Interviewer: The starting design is a nanobody with this sequence: EVQLQASGGGLVQAGGSLRLSCAASGRNLSGWDMAWFRQAPGKEREFVTAISGLTGKTSYTDSVKGRFTISRDNAKNTVYLEMNSLKPEDTAVYYCATRMGLYGRFLDIESHYDYWGQGTQVTVSS

Its target is a DUF952 domain-containing protein from Leptolyngbyaceae: MDVILHITSRSHWQHAQQASAYCADSLDSEGFIHCSTPNQVVWVANTFYQGQSGLVLLCIAPSQVQPELRYDEIETGERFPHIYGPLNLDAVIQVLEFEPDTAGRFVLPGAIAFSRVQTFKLISSRS

Here is the predicted structure of the unmutated complex.
Amino acid sequence: MDVILHITSRSHWQHAQQASAYCADSLDSEGFIHCSTPNQVVWVANTFYQGQSGLVLLCIAPSQVQPELRYDEIETGERFPHIYGPLNLDAVIQVLEFEPDTAGRFVLPGAIAFSRVQTFKLISSRS
Amino acid sequence: EVQLQASGGGLVQAGGSLRLSCAASGRNLSGWDMAWFRQAPGKEREFVTAISGLTGKTSYTDSVKGRFTISRDNAKNTVYLEMNSLKPEDTAVYYCATRMGLYGRFLDIESHYDYWGQGTQVTVSS
Repeated sequence: MDVILHITSRSHWQHAQQASAYCADSLDSEGFIHCSTPNQVVWVANTFYQGQSGLVLLCIAPSQVQPELRYDEIETGERFPHIYGPLNLDAVIQVLEFEPDTAGRFVLPGAIAFSRVQTFKLISSRS
Repeated sequence: EVQLQASGGGLVQAGGSLRLSCAASGRNLSGWDMAWFRQAPGKEREFVTAISGLTGKTSYTDSVKGRFTISRDNAKNTVYLEMNSLKPEDTAVYYCATRMGLYGRFLDIESHYDYWGQGTQVTVSS
């Protein structure tokens, strides 16, 4: 129900599966793995990954993350999920292809958008 | 993959000016933080200046305030360092570096920068 998302290359994810943990480059430099909520990820993709192919979206269950998970404030004041350590692979509950359209733009994958709409309808369908 | 190419260094007399460029390739760096660091002979690399990708806020180390100006041209995927009133103490290899502008509050922490250029030599003669 609650998921956090991580954008990475398909090849980096494949290497992580052989290594039994996922370590983003930011883990070595900043000490944590950058993640996004479903409400944040499209903006992140279109701001920082515009036109980039070969990407996947790691869907992560926050309750299954073994390292410390914090929601840290960035310079703009918005809070983003950060994983402070190597990501245990069993916290990754789904891996989605994450490709831009012909204009280089990303949209939220249907698997995530459909799940959020169904959850919202179950909670809010009293009307 | 991000690659950075720093250029514009050279020999200049004290009081002179130089303009450094850092051209990026591989990705569009709009929204990314861009920084300049420098390393003088026999010294550790130190922060010079940075510009935030998301807010445009700038930071300068005290010794260069009022003399150096960082700017960026997103259309050219390039950041610049205008250096005026140069002093012999400014002699160093100048490195540009970048990181996604999403996650950090502090612009001056060297270890937070993921991609680095090869550097360009600035020599200020007395």

How does the nanobody sit on it?

Designer: Numbering each chain sequentially, with no antibody scheme, the binder's L54, M100 and L102 cover a hydrophobic patch that includes target W43, F48, Y49 and F80. CDR1 also reaches target F48, CDR2 hydrogen-bonds to target E75, and the end of CDR3 lies by target S29 and E30. All structures and binding effects here are computed, and none has been tested experimentally.

Interviewer: Binder R27, in CDR1, hydrogen-bonds to the backbone of target F48 and rests against target Q52. Does R27F reduce binding?

Designer: No, predicted binding holds, and the starting design remains the incumbent. The phenylalanine finds no lasting contact, while binder N28 gains a hydrogen bond to target Q50. The arginine's contacts seem replaceable.

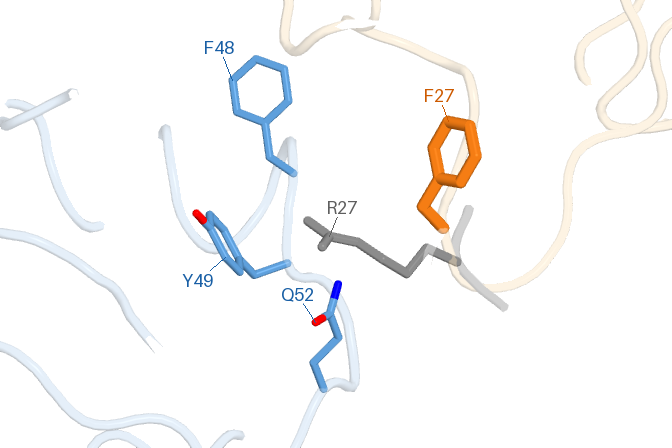
R27F beside target F48, Y49 and Q52, with the old side chain gray, the new one orange and target residues blue. Only one of the repeated predictions is pictured each time, with dashes for its possible hydrogen bonds; a bond that most other predictions lack is treated as absent in the text.

Interviewer: In CDR2, binder L54 lies against target W43 and T76. What is your best estimate: does L54H strengthen, weaken or preserve binding?

Designer: It weakens it greatly, by this estimate. The variant has no reliable pose, so I can only infer that a polar ring is a poor replacement for leucine beside the tryptophan.

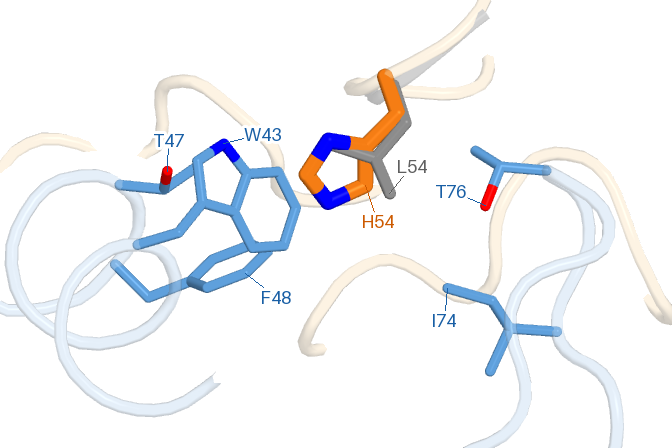
L54H laid onto the earlier design's pose, with target W43, F48 and T76.

Interviewer: Binder W32, in CDR1, leans on target F48. Would you keep the W32Y variant or drop it?

Designer: Either way; predicted binding doesn't shift, so the incumbent stays. Tyrosine keeps the packing and hydrogen-bonds to the backbone of target F48, but binder R27 loses its own bond there. It looks like an even trade.

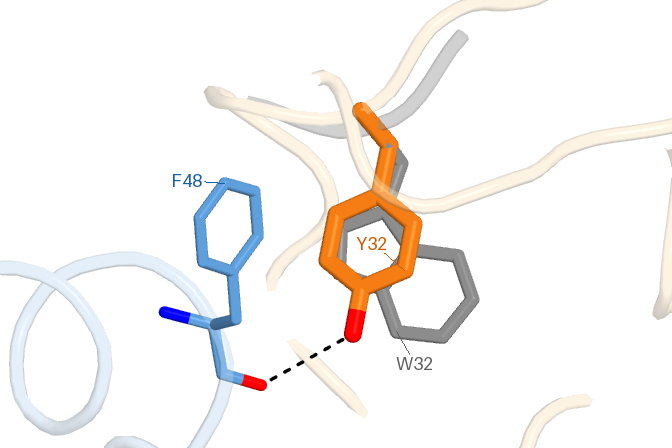
W32Y next to target F48.

Interviewer: Binder D114, in CDR3, hydrogen-bonds to target S29 and sits near the similarly charged target E30. Is D114E a stronger binder than the incumbent?

Designer: No, it is predicted to be equivalent and isn't carried forward. Glutamate loses the hydrogen bond and still places a negative charge near target E30, so the longer side chain presumably does nothing to relieve repulsion.

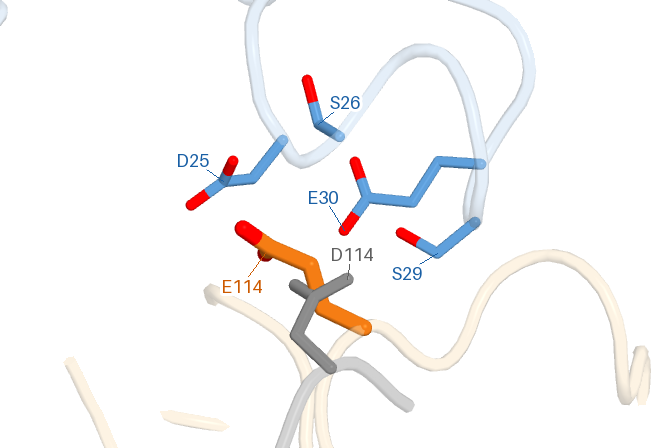
D114E with target D25, S26, S29 and E30.

Interviewer: Binder R105, also in CDR3, only grazes target E73. Rank R105Y against the incumbent: which binds more strongly?

Designer: The incumbent, according to the prediction. The variant cannot be placed with confidence, and losing so faint a contact doesn't by itself explain the decline.

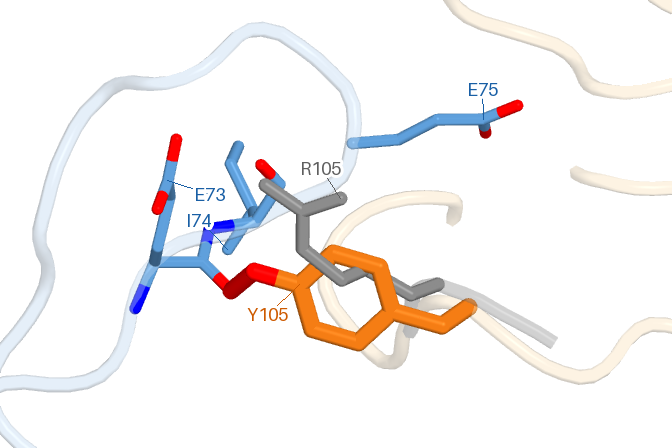
R105Y near target E73, I74 and E75.

Interviewer: Binder S52, in CDR2, hydrogen-bonds to target E75. Can you determine whether binding rises after S52W?

Designer: It stays flat in the model, so serine remains. Tryptophan packs against target E75, and the backbones of binder L54 and T55 gain hydrogen bonds to that glutamate, which may make up for the missing hydroxyl.

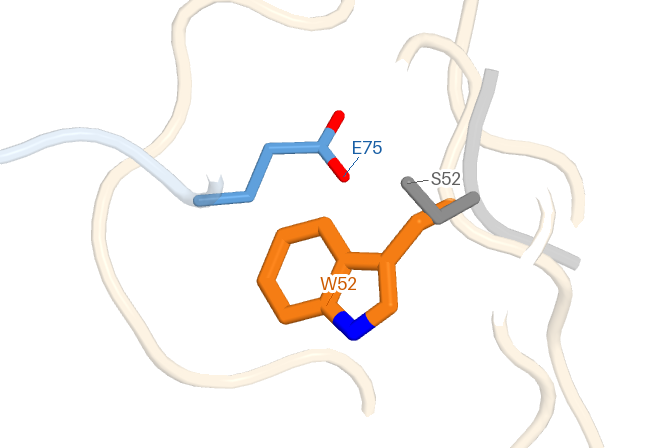
S52W beside target E75.

Interviewer: Back to binder R105 and its faint contact with target E73. Does R105G reduce binding?

Designer: No, computed binding holds, and the incumbent is unchanged. Glycine has no persistent contact, while binder Y103 trades packing on target H34 for contact with target E30. The arginine's charge thus seems dispensable, and the trouble with tyrosine may be its rigid bulk.

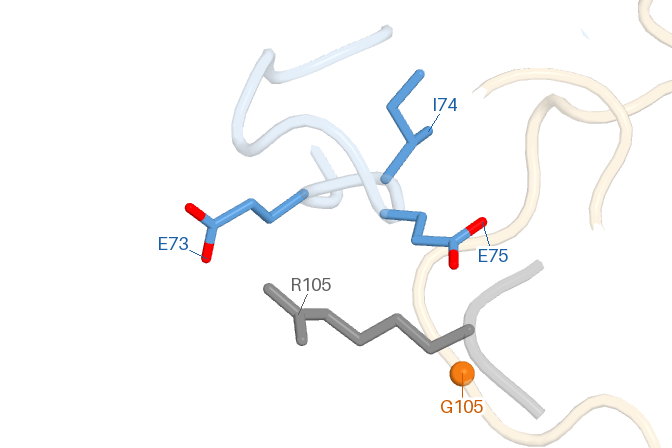
R105G near target E73, I74 and E75.

Interviewer: Binder G31, in CDR1, just brushes target T47 and F48. Would you keep G31N or drop it?

Designer: Either would do; expected binding is about the same, so glycine stays. Asparagine packs against both residues and hydrogen-bonds to the backbone of target T47. The contacts don't explain why that brings no gain.

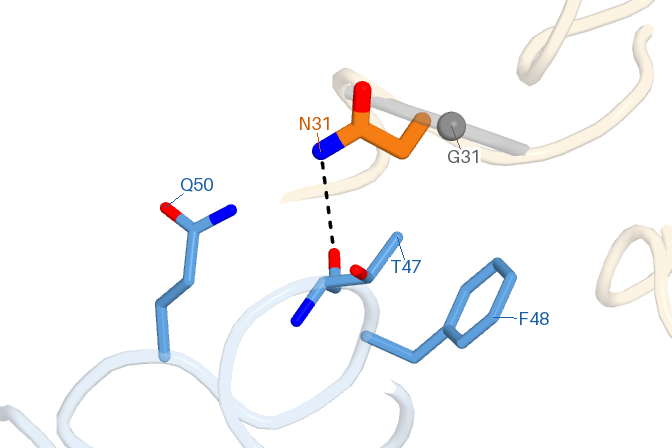
G31N with target T47, F48 and Q50.

Interviewer: Binder L102, in CDR3, nestles among target W43, V44, F48 and F80. Is the L102I variant stronger than the incumbent?

Designer: No, it is predicted to be weaker, and its placement is uncertain. Isoleucine is just as large and similarly hydrophobic, but branches closer to the backbone. That suggests this patch is selective about shape.

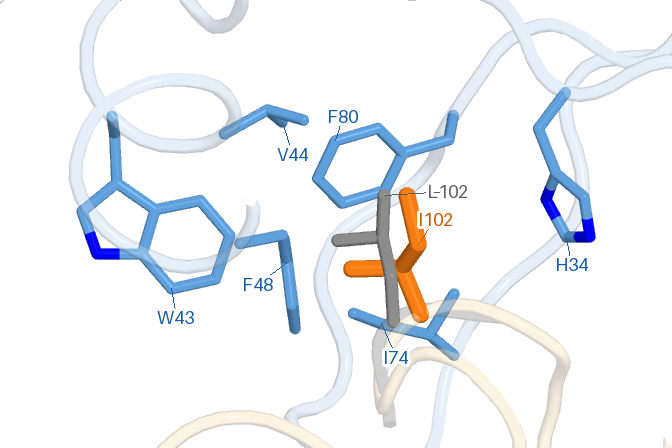
L102I among target W43, V44, F48 and F80.

Interviewer: Binder K57, in CDR2, scarcely reaches target E75. How does K57N rank against the incumbent?

Designer: The incumbent is computed to bind more strongly. No dependable pose emerges for the variant. Asparagine is shorter and neutral, so it may give up an attraction to the glutamate that acts even without close contact.

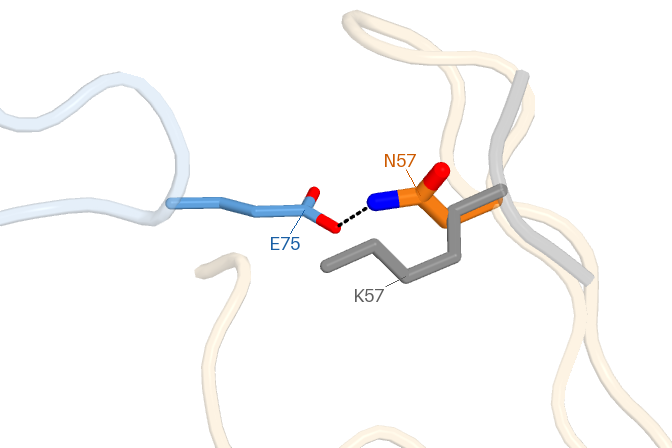
K57N near target E75.

Interviewer: Returning to binder L54, against target W43 and T76, would you estimate that L54F strengthens, weakens or preserves binding?

Designer: It weakens it sharply, by this estimate, and leaves no trustworthy pose. Since phenylalanine is hydrophobic, polarity alone cannot account for both substitutions here. More likely, a flat ring doesn't fit where leucine does.

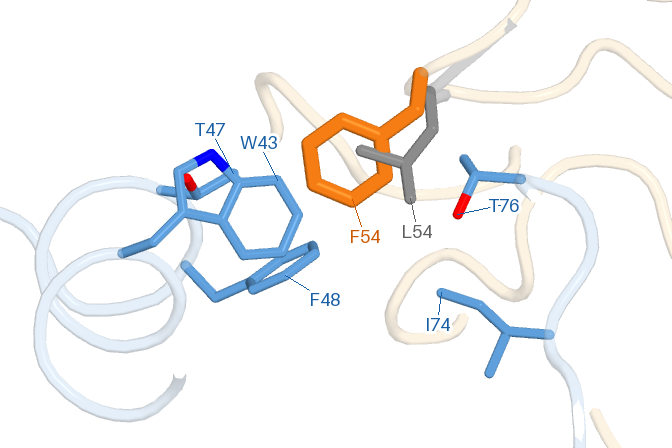
L54F laid onto the earlier design's pose, with target W43, F48 and T76.

Interviewer: K57I puts a hydrophobic side chain in place of the binder lysine at the fringe of target E75. Keep it or drop it?

Designer: Drop it; predicted binding suffers. The pose is again unresolved. A polar and a nonpolar replacement both fall short, which points to the lost positive charge or reach.

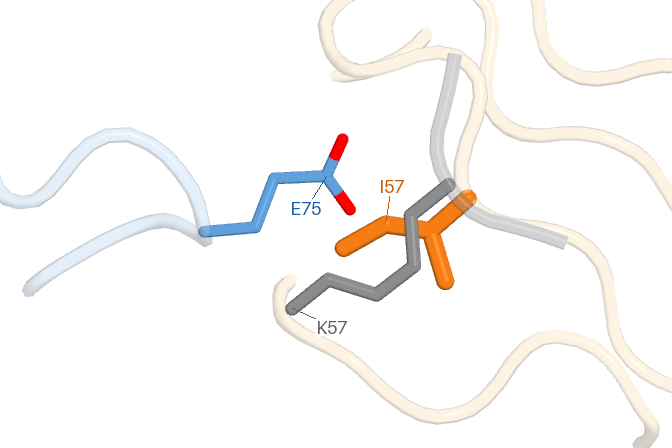
K57I near target E75.

Interviewer: With that same lysine hardly touching target E75, does binding rise after K57R?

Designer: Yes, predicted binding rises, and this variant becomes the incumbent. Arginine forms a salt bridge with target E75, and the backbone of binder Y103 hydrogen-bonds to that residue's backbone. Elsewhere, binder L102 loses packing on target W43 and V44, and binder D114 is no longer close to target E30. The likely benefit is that arginine keeps the charge and carries it far enough to pair with the glutamate.

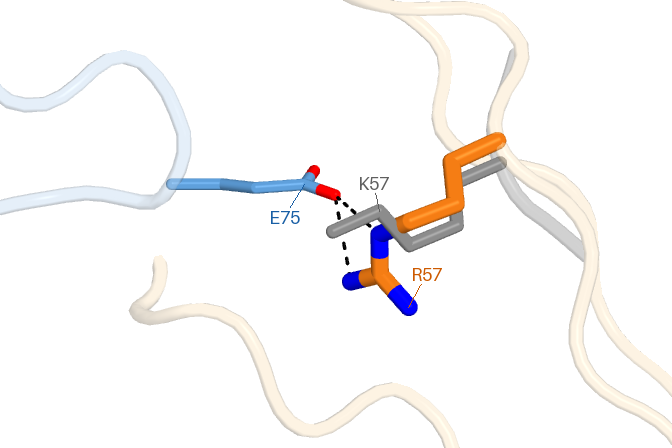
K57R near target E75.

Interviewer: Binder S111, in CDR3, lightly touches target S29. With K57R in place, does S111H reduce binding?

Designer: No, modelled binding holds, and serine is retained. Histidine only skims target S29 and E30, probably too loosely to matter.

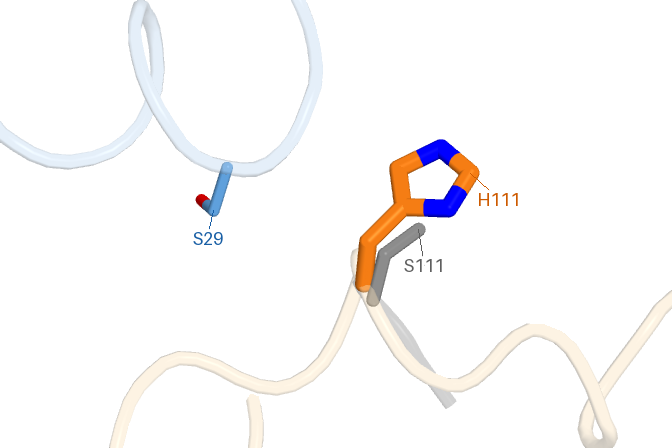
S111H beside target S29.

Interviewer: Binder G101, in CDR3, makes marginal contact with target F48 and I74. What is your estimate for G101V: stronger, weaker or unchanged?

Designer: Much weaker, by this estimate, with no convincing pose. Glycine takes little room and allows backbone angles that valine resists, so the substitution may crowd or distort the loop carrying binder L102 and Y103.

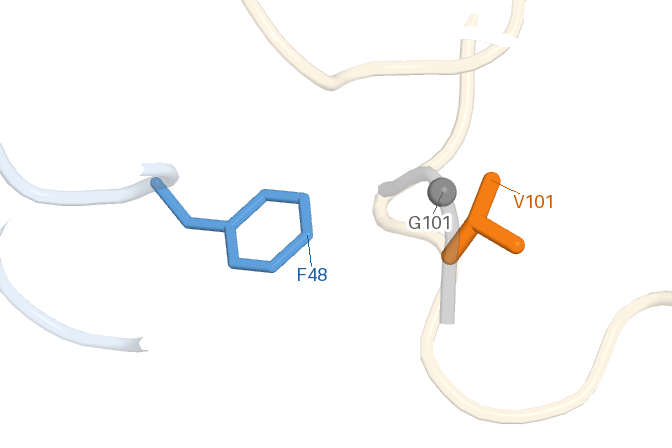
G101V beside target F48.

Interviewer: In the incumbent, binder D114 still hydrogen-bonds to target S29. Would you keep D114H or drop it?

Designer: Keep it; predicted binding improves, making K57R/D114H the incumbent. Histidine hydrogen-bonds to target E30 instead. Binder L102 also regains its packing on target W43, and binder D33 no longer sits near the like charge of target E75. Given that glutamate at position 114 brings no gain, I infer that this acidic stretch prefers a hydrogen-bond donor without a negative charge.

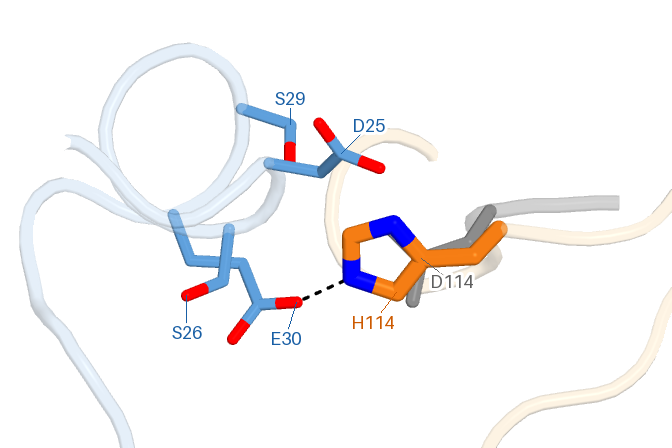
D114H with target D25, S26, S29 and E30.

Interviewer: Binder G104, in CDR3, passes lightly over target E73, I74 and E75. Is G104Y a stronger binder than the incumbent?

Designer: No, it is predicted to be far weaker. Tyrosine does settle against target E73 and I74, but binder L102 loses contact with target W43. Other variants lose that contact without harm, so it can't fully explain the drop. The loop may need glycine's small size or flexibility.

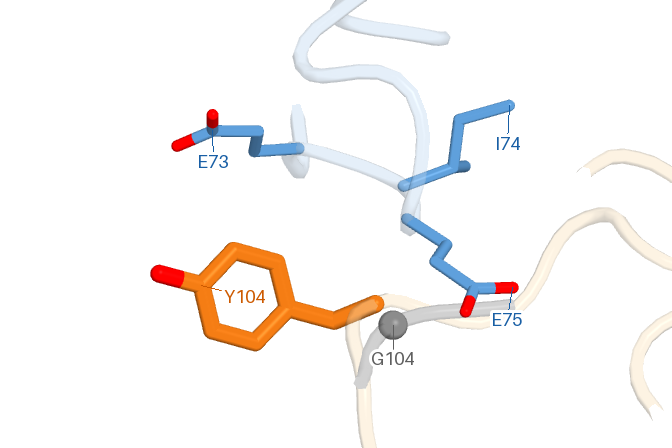
G104Y with target E73, I74 and E75.

Interviewer: Binder M100, in CDR3, rests on target F48 and Y49. Rank M100Y against the incumbent.

Designer: The incumbent is expected to bind far more strongly. Tyrosine keeps those contacts and reaches target H34, while binder Y103 loses its packing there. Perhaps the rigid ring crowds a space that flexible methionine can adapt to, though the contacts alone don't account for so large a loss.

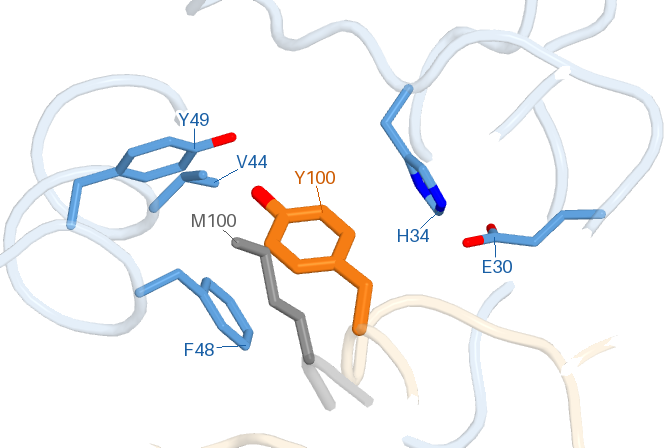
M100Y among target H34, F48 and Y49.

Interviewer: Which design comes out best overall?

Designer: K57R/D114H, which is predicted to bind far better than the start, with moderate confidence in its modelled interface. Its sequence is: EVQLQASGGGLVQAGGSLRLSCAASGRNLSGWDMAWFRQAPGKEREFVTAISGLTGRTSYTDSVKGRFTISRDNAKNTVYLEMNSLKPEDTAVYYCATRMGLYGRFLDIESHYHYWGQGTQVTVSS

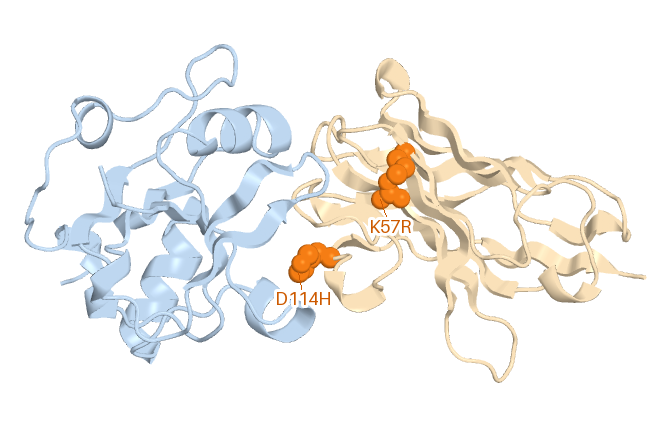
The whole final complex, with the target pale blue, the binder pale orange and the K57R/D114H side chains as orange spheres.

Interviewer: What does this target want from a binder?

Designer: The predictions favor a closely fitted hydrophobic center with partners for the acidic residues around it. On the binder, that means leucine at 54 against target W43 and T76, leucine at 102 among target W43, V44, F48 and F80, and methionine at 100 on target F48 and Y49. Either tryptophan or tyrosine serves at binder position 32.

Around that center, they favor arginine at 57 for a salt bridge to target E75, supported by hydrogen bonds from binder S52 and T55, and histidine at 114 to bond with target E30. Binder Y103 links target E30, H34 and the E75 backbone in the final model, although no substitution tests its importance.

They argue against rings at binder positions 54 and 100, isoleucine at 102, neutral replacements at 57, tyrosine at 105, and bulk in place of the glycines at 101 and 104. Positions 27, 31, 52 and 111 tolerate the substitutions tried but gain nothing. Added contacts alone don't ensure better predicted binding; the gains come with pairing the target's glutamates while leaving the binder's central residues as they are.